# Designing a minibinder against a Fibrobacter L,D-TPase domain

The surface this binder covers, on an L,D-TPase catalytic domain-containing protein from Fibrobacter, has two neighbouring parts. One is a helical stretch rich in leucine and aromatic side chains. The other is a set of loops that mix hydrophobic residues with lysines, an asparagine and exposed backbone groups. The binder has 66 residues.

Target sequence: MKLSRILLLVLTFLLFSCSSEKAPPKAMLTSPIDNILVEKAKRQMHLRNGDVVVKSYRISLGKNPVGAKVKSGDNKTPEGNYTIERHNPKSIFHLSLRISYPNAEQIKAAKEGNYEPGGDIMIHGYPNKIPAFLFKFWHKWKDWTAGCIAVTNDEIEEIYDAVKDGTPITIKP

Starting binder: SMLEAVEAGDYSPAQKKFVRVLDYYNRNKERMGPEERRRTERRLQRAFDEAADGFTEGDLERLFPN

Here is the predicted structure of the unmutated complex.
Amino acid sequence: MKLSRILLLVLTFLLFSCSSEKAPPKAMLTSPIDNILVEKAKRQMHLRNGDVVVKSYRISLGKNPVGAKVKSGDNKTPEGNYTIERHNPKSIFHLSLRISYPNAEQIKAAKEGNYEPGGDIMIHGYPNKIPAFLFKFWHKWKDWTAGCIAVTNDEIEEIYDAVKDGTPITIKP
Amino acid sequence: SMLEAVEAGDYSPAQKKFVRVLDYYNRNKERMGPEERRRTERRLQRAFDEAADGFTEGDLERLFPN
Repeated sequence: MKLSRILLLVLTFLLFSCSSEKAPPKAMLTSPIDNILVEKAKRQMHLRNGDVVVKSYRISLGKNPVGAKVKSGDNKTPEGNYTIERHNPKSIFHLSLRISYPNAEQIKAAKEGNYEPGGDIMIHGYPNKIPAFLFKFWHKWKDWTAGCIAVTNDEIEEIYDAVKDGTPITIKP
Repeated sequence: SMLEAVEAGDYSPAQKKFVRVLDYYNRNKERMGPEERRRTERRLQRAFDEAADGFTEGDLERLFPN
């Protein structure tokens, strides 16, 4: 009886130690990524190879998520076709990828309408100086950005490594 | 520092409270026992939930630079 209980505790400890003491393997995508599709209404972003979804992520959007971004301060996430312009490893949001909002037509419309279209729309993680556990509920249930697309820190690491500058991104309603 | 910036800036009482509790947590978390850490983290979570809707991404850049 005592020996049997000790053996069970040791076996249980070995199983948990084996799974809990290792850093998780770096997520490695099984295919190259050549485009990104964002479905705003579904709060999903898909890394794709052609039409094949390789990996999907739950995302947070701007605080005012319905409708396309038009101007600075509207808290909307852009809609339309863009590219990934730049990787930033020194982001205050862990890592970030810059999206090519605004485009030339949006800039022209903003000049004609005498307003600022905004800019600096990124895909990024959480703020570096705020403990990530504070965002657990917020990421799951809230659109909290000013228009950027937010994922977890582990997810932005995977996206950052898998996506190249110049990759097209389509952002649908 | 984030504490100096939030105290000097035009932030709500809830935002200032969050930054104060966060500053306290960051300075003390390594010395806390597990129970004290859990209590402080719950206090920090409540302060965050009250304040966070008020922060813009620009505020985060100003208060929490790299």

The structures and outcomes described here are model predictions, plausible but untested by experiment.

At the start, binder helices 2 and 3 lie against the target from I130 to W138. Helix 4 and the binder's tail reach the loops around target I92, F93 and K129. Each round applies one or more swaps to the best design so far and compares the result with that design.

## Round 1: D53G

D53G is predicted to be neutral. In helix 3, binder D53 packs against target W138 and hydrogen-bonds through its backbone to target K63. Glycine only grazes both, and binder Y25 loses contact with target P131. These interactions appear dispensable, but nothing is gained, so the starting design stays.

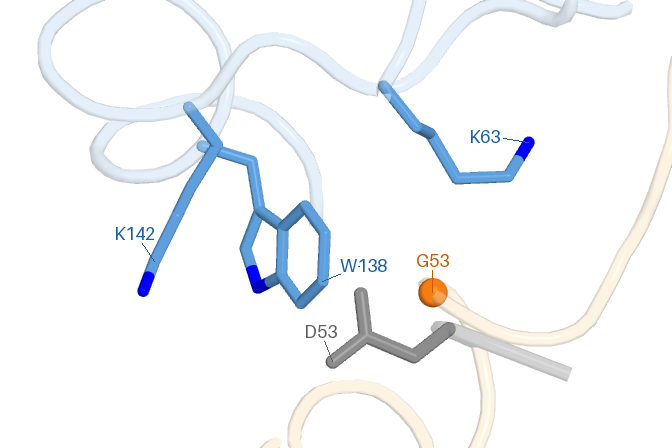
D53G near target K63, W138 and K142, with the old side chain gray, the new one orange and target residues blue. Only one of the repeated predictions is pictured each time, with dashes for its possible hydrogen bonds; the text follows the consensus of the predictions, so the two can differ.

## Round 2: D53E

D53E leaves predicted binding about where it was. The longer glutamate keeps the negative charge, the backbone bond to target K63 and the packing on W138. With both glycine and glutamate tolerated, position 53 seems to ask little of its side chain. The swap is not kept.

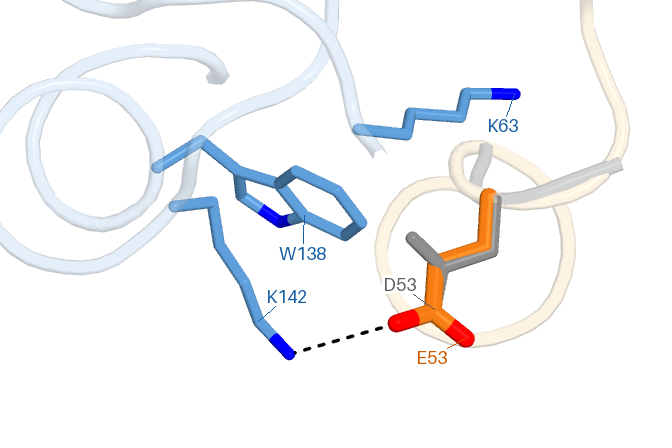
D53E beside target K63, W138 and K142.

## Round 3: F18V

F18V is predicted to diminish binding. From binder helix 2, F18 rests on target I130 and L134, whereas valine makes no lasting contact. Binder Q45, D49 and D53 also lose interactions, and new packing by L60 and E61 does not compensate. Valine is hydrophobic but probably too short to reach this patch, and F18 stays.

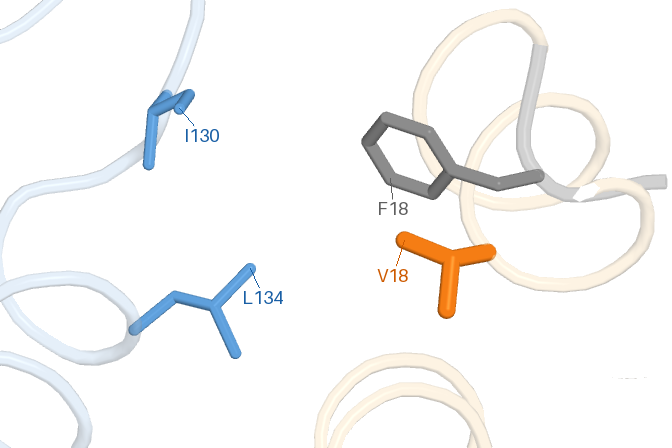
F18V with target I130 and L134.

## Round 4: E57Q

E57Q comes out ahead in the prediction. In binder helix 4, E57 packs on target F93, T145, A146 and C148, and hydrogen-bonds to H124 and the A146 backbone. Glutamine keeps only the packing on F93 and A146, so the contacts alone do not explain the gain. One possibility is that partly burying a charge costs more than those bonds repay, a cost that a neutral amide reduces. This becomes the best design so far.

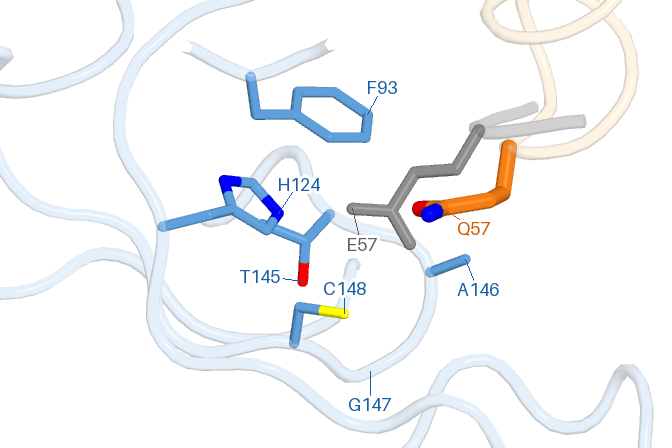
E57Q among target F93, H124, T145, A146, G147 and C148.

## Round 5: F48Y

With F48Y, the design is far less likely to bind, by the model. Binder F48, in helix 3, sits against target L134, F135 and W138. Tyrosine loses F135, and the hydrogen bonds from binder Q45, D49 and F55 disappear. The added hydroxyl probably fits poorly in this nonpolar cluster and disturbs the seating of the helix. F48 is retained.

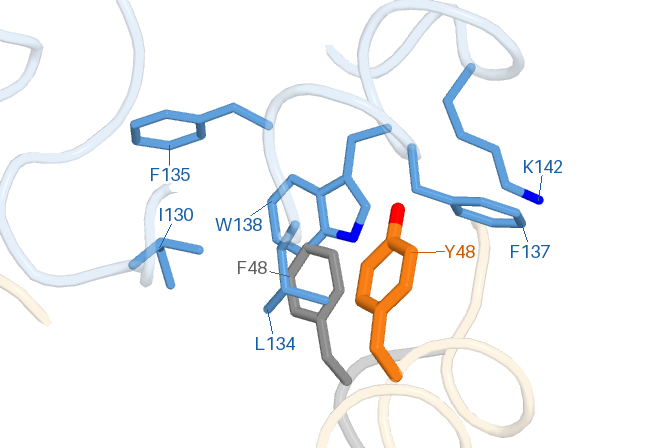
F48Y with target I130, L134, F135, F137, W138 and K142.

## Round 6: L44Y + F55L + N66Y

L44Y + F55L + N66Y is predicted to be strongly deleterious. Beforehand, binder L44 in helix 3 packs on target L134, and the backbone of loop residue F55 bonds to target K63. The terminal N66 packs on target I92 and hydrogen-bonds to N128 and the K90 and S91 backbones. The model cannot place the variant reliably, so its contacts are unknown and no single swap can be blamed. All three are dropped.

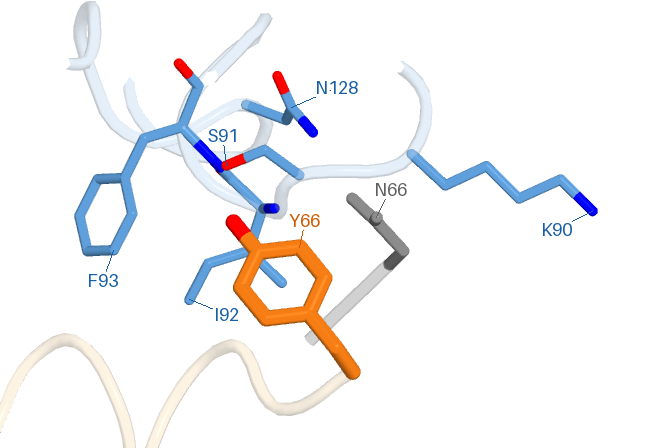
N66Y, with the variant overlaid on the earlier design's pose, near target K90, S91, I92, F93 and N128.

## Round 7: F64L

F64L falls far behind in the prediction. In the binder's tail, F64 packs on target K129 and I130, while leucine touches P127 and K129. Binder L60 leaves target F93, and N66 loses its bonds to the K90 and S91 backbones, although binder D53 gains a salt bridge to target K142. The ring may help position the whole tail, and it stays.

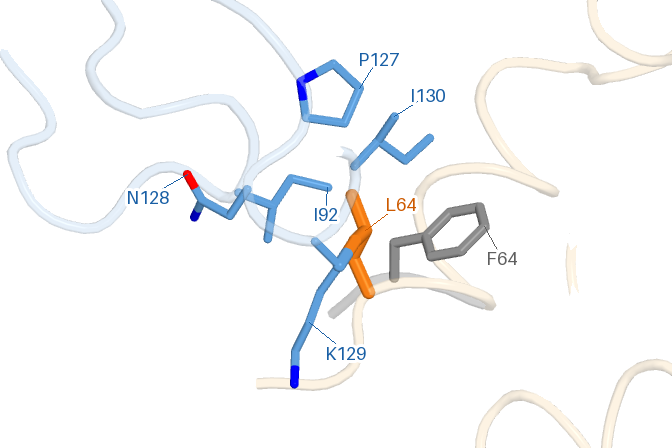
F64L with target I92, P127, N128, K129 and I130.

## Round 8: L22Q

L22Q is predicted to be deleterious. Binder L22, in helix 2, packs on target P131. Glutamine keeps that contact and adds a hydrogen bond to the target's K129 backbone, so the contacts offer no direct explanation. A polar amide must give up water to form such a bond, and leucine may simply be the better cover for a proline ring. L22 remains.

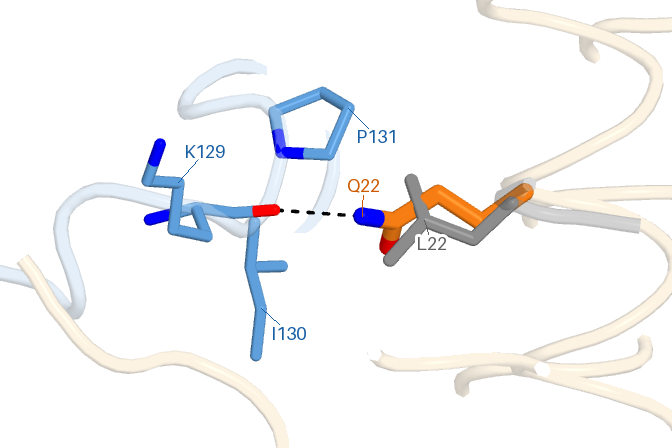
L22Q beside target K129, I130 and P131.

## Round 9: N66E

N66E is predicted to diminish binding sharply. Glutamate at the binder's end still packs on target I92 and bonds to N128, but loses the bonds to the K90 and S91 backbones. Binder P65 also loses its backbone bond to target K129. Asparagine can donate hydrogen bonds to backbone carbonyls and a carboxylate cannot, which may account for the difference. N66 is kept.

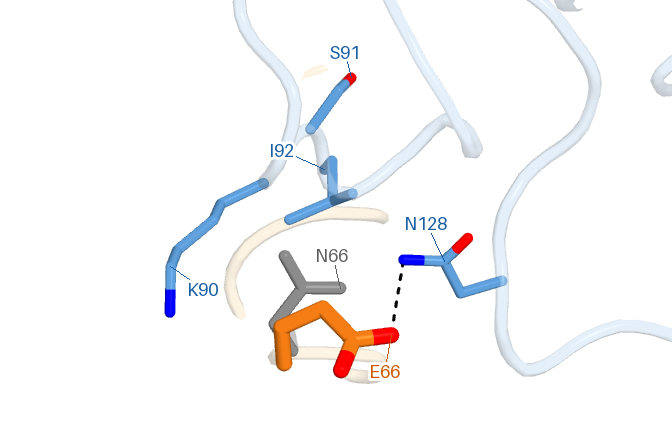
N66E with target K90, S91, I92 and N128.

## Round 10: Q45D

The prediction puts Q45D behind. From helix 3, binder Q45 both packs on target L134 and hydrogen-bonds to its backbone. Aspartate, shorter and lacking a side-chain donor, keeps only the packing. Binder Y25 and L60 pick up target F133 and P127, respectively, while P65 loses its bond to target K129. The amide's reach and donor ability probably matter, and Q45 stays.

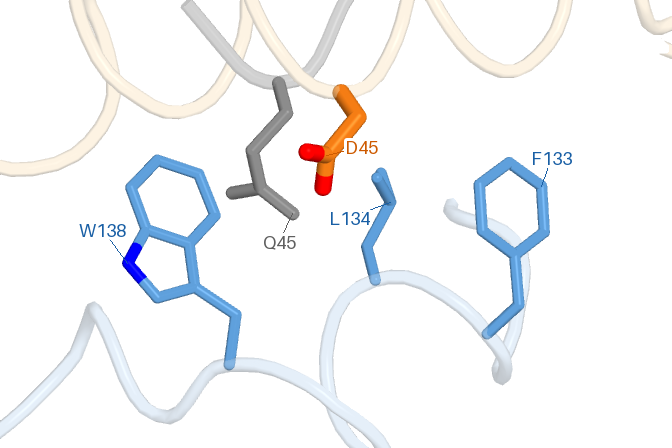
Q45D near target F133, L134 and W138.

## Round 11: F18M + L22A + A52S

F18M + L22A + A52S makes binding much less likely, by the model. The original binder residues all make nonpolar contacts: F18 with target I130 and L134, L22 with P131, and A52, in helix 3, with W138. No trustworthy placement emerges for the variant. Weakening several hydrophobic contacts at once is a plausible cause, but the effects cannot be separated. The set is discarded.

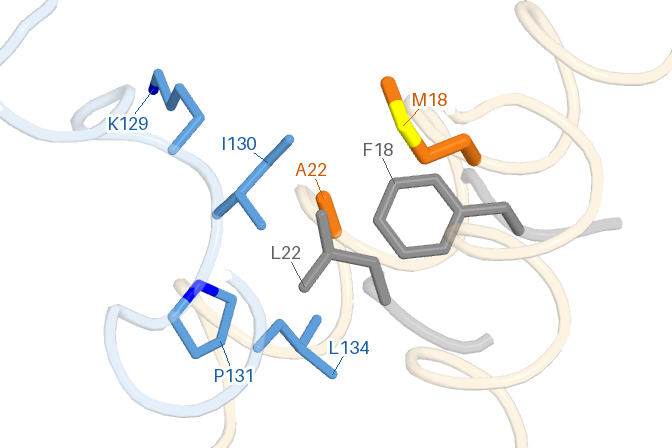
L22A and F18M with target K129, I130, P131 and L134.

## Round 12: F64I

F64I is predicted to be highly deleterious. Of the two target residues that binder F64 touches, isoleucine keeps K129 and loses I130. The binder's L60, P65 and D53 lose their contacts with target F93, K129 and W138, respectively, though D53 again pairs with K142. Like leucine, this branched side chain seems a poor substitute for a flat ring, and it is not adopted.

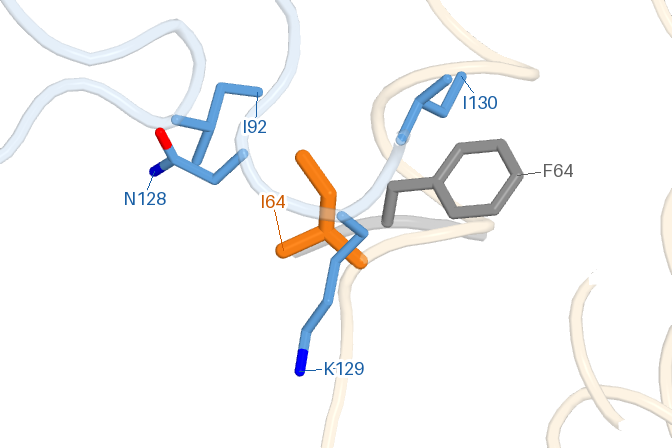
F64I with target I92, N128, K129 and I130.

## Round 13: F64M

F64M also comes out far behind in the prediction. Methionine keeps target K129 and I130 and adds P127, yet binder N66 loses its bonds to the target's K90 and S91 backbones. As with leucine and isoleucine, binder L60 comes off target F93. Touching the same residues is evidently not enough, and the ring's shape may be what holds its neighbours in place. F64 stays.

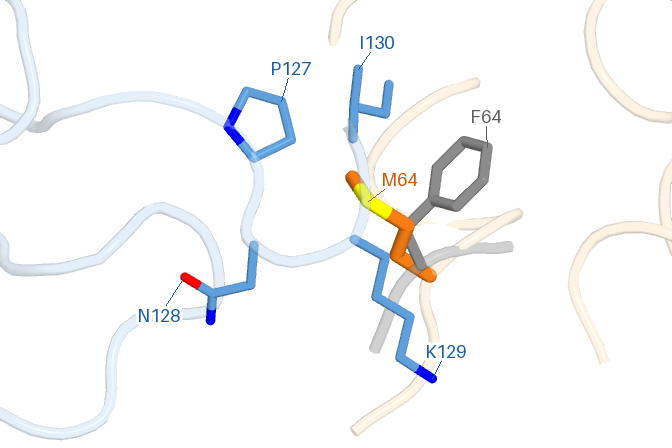
F64M with target P127, N128, K129 and I130.

## Round 14: L60M

L60M is predicted to boost binding. In binder helix 4, L60 packs on target F93 alone. Methionine reaches P127 as well, while binder E61 loses its packing on target I92. The longer, flexible side chain probably fills this nonpolar space more fully. L60M joins E57Q in the best design so far.

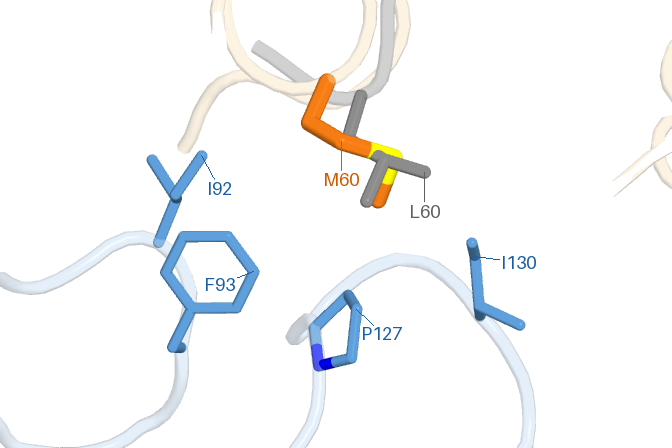
L60M among target I92, F93, P127 and I130.

## Round 15: E41F + F48E + Q57L

For E41F + F48E + Q57L, the model predicts a large loss of binding. Before the swaps, binder E41 in helix 3 packs on target F133, F48 on L134, F135 and W138, and Q57 on F93. The variant's position on the target is too uncertain to assign contacts. A charge in the hydrophobic cluster at position 48 is a reasonable suspect given round 5, but that swap is not tested alone. None is carried forward.

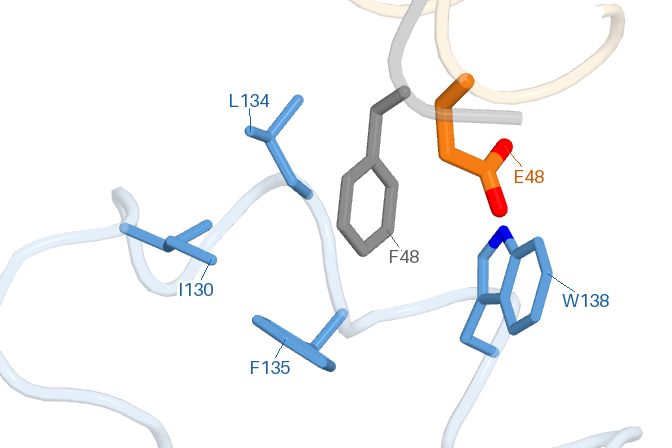
F48E, with the variant overlaid on the earlier design's pose, beside target I130, L134, F135 and W138.

## Round 16: D53G + G54L + M60Y

D53G + G54L + M60Y is predicted to be beneficial. Binder Y60 keeps methionine's contacts with target F93 and P127 and extends to I130 and W144, while binder F48 also gains target I130. At the end of helix 3, G53 largely gives up target K63 and W138, and neither glycine nor leucine at 54 holds a contact.

The broad tyrosine ring is a plausible source of the gain, especially as D53G was neutral on the starting design. However, leucine also favors helices more than glycine does, and this round cannot divide the credit. All three swaps enter the best design so far.

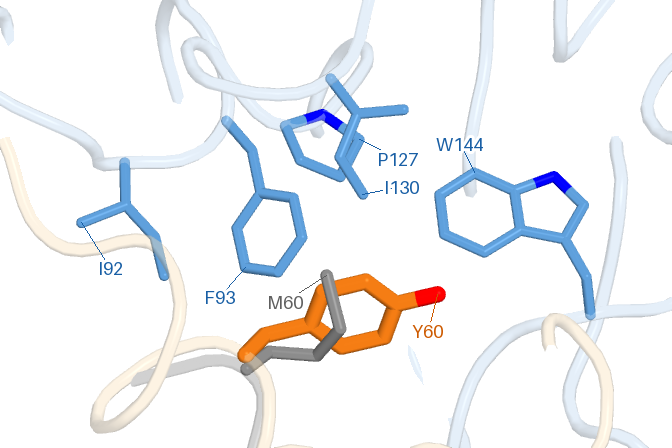
M60Y among target I92, F93, P127, I130 and W144.

## Round 17: F18L

F18L is less likely to bind, by the model. Like valine, leucine fails to hold the contacts that binder F18 makes with target I130 and L134. Binder Y60 loses target W144, although Y25 gains target P131. Both smaller side chains seem to lack the ring's reach, so F18 is retained.

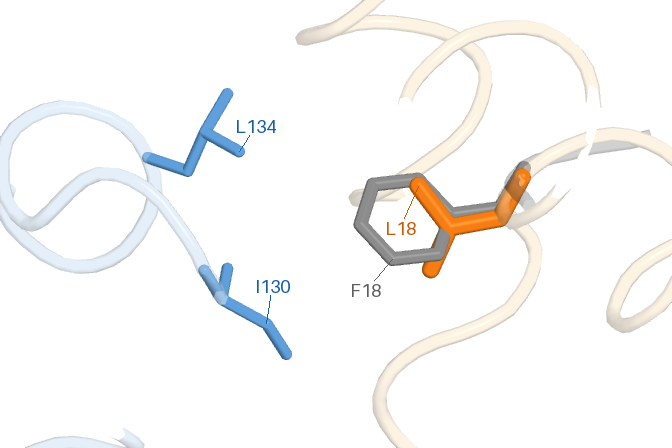
F18L with target I130 and L134.

## The resulting design

The best design overall comes from round 16 and differs from the start by D53G + G54L + E57Q + L60Y. It comes out far ahead of the start in the prediction, and the model is confident of its interface.

Final binder: SMLEAVEAGDYSPAQKKFVRVLDYYNRNKERMGPEERRRTERRLQRAFDEAAGLFTQGDYERLFPN

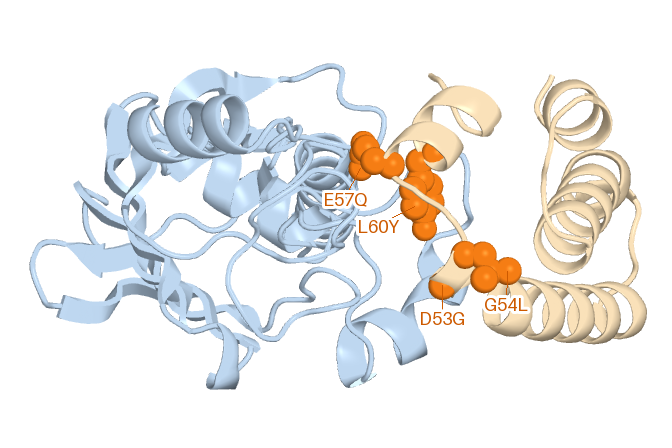
The whole final complex, with the target pale blue, the binder pale orange and side chains that differ from the start as orange spheres.

## What this target wants from a binder

The predictions favor phenylalanine at three binder positions: F18 against target I130 and L134, F48 against I130, L134, F135 and W138, and F64 against K129 and I130. Binder L22, on target P131, fares better than a polar replacement. Position 60 appears to have room for more than leucine: methionine helps on its own, and the best design's tyrosine spans target F93, P127, I130 and W144.

Among polar residues, the model prefers neutral amides at three places. Binder Q45 bonds to the target's L134 backbone, N66 bonds to N128 and the K90 and S91 backbones, and Q57 rests on F93. Position 53 is tolerant. Binder E41, L44, D49, A52 and F55 also touch the target, but none is varied alone, so their preferences remain open.

The predictions advise against aliphatic substitutes for F18 or F64, a hydroxyl on F48, and acidic side chains at 45, 57 or 66. They favor well-fitted hydrophobic packing supported by neutral amides, and an extra hydrogen bond or salt bridge is no guarantee of better predicted binding.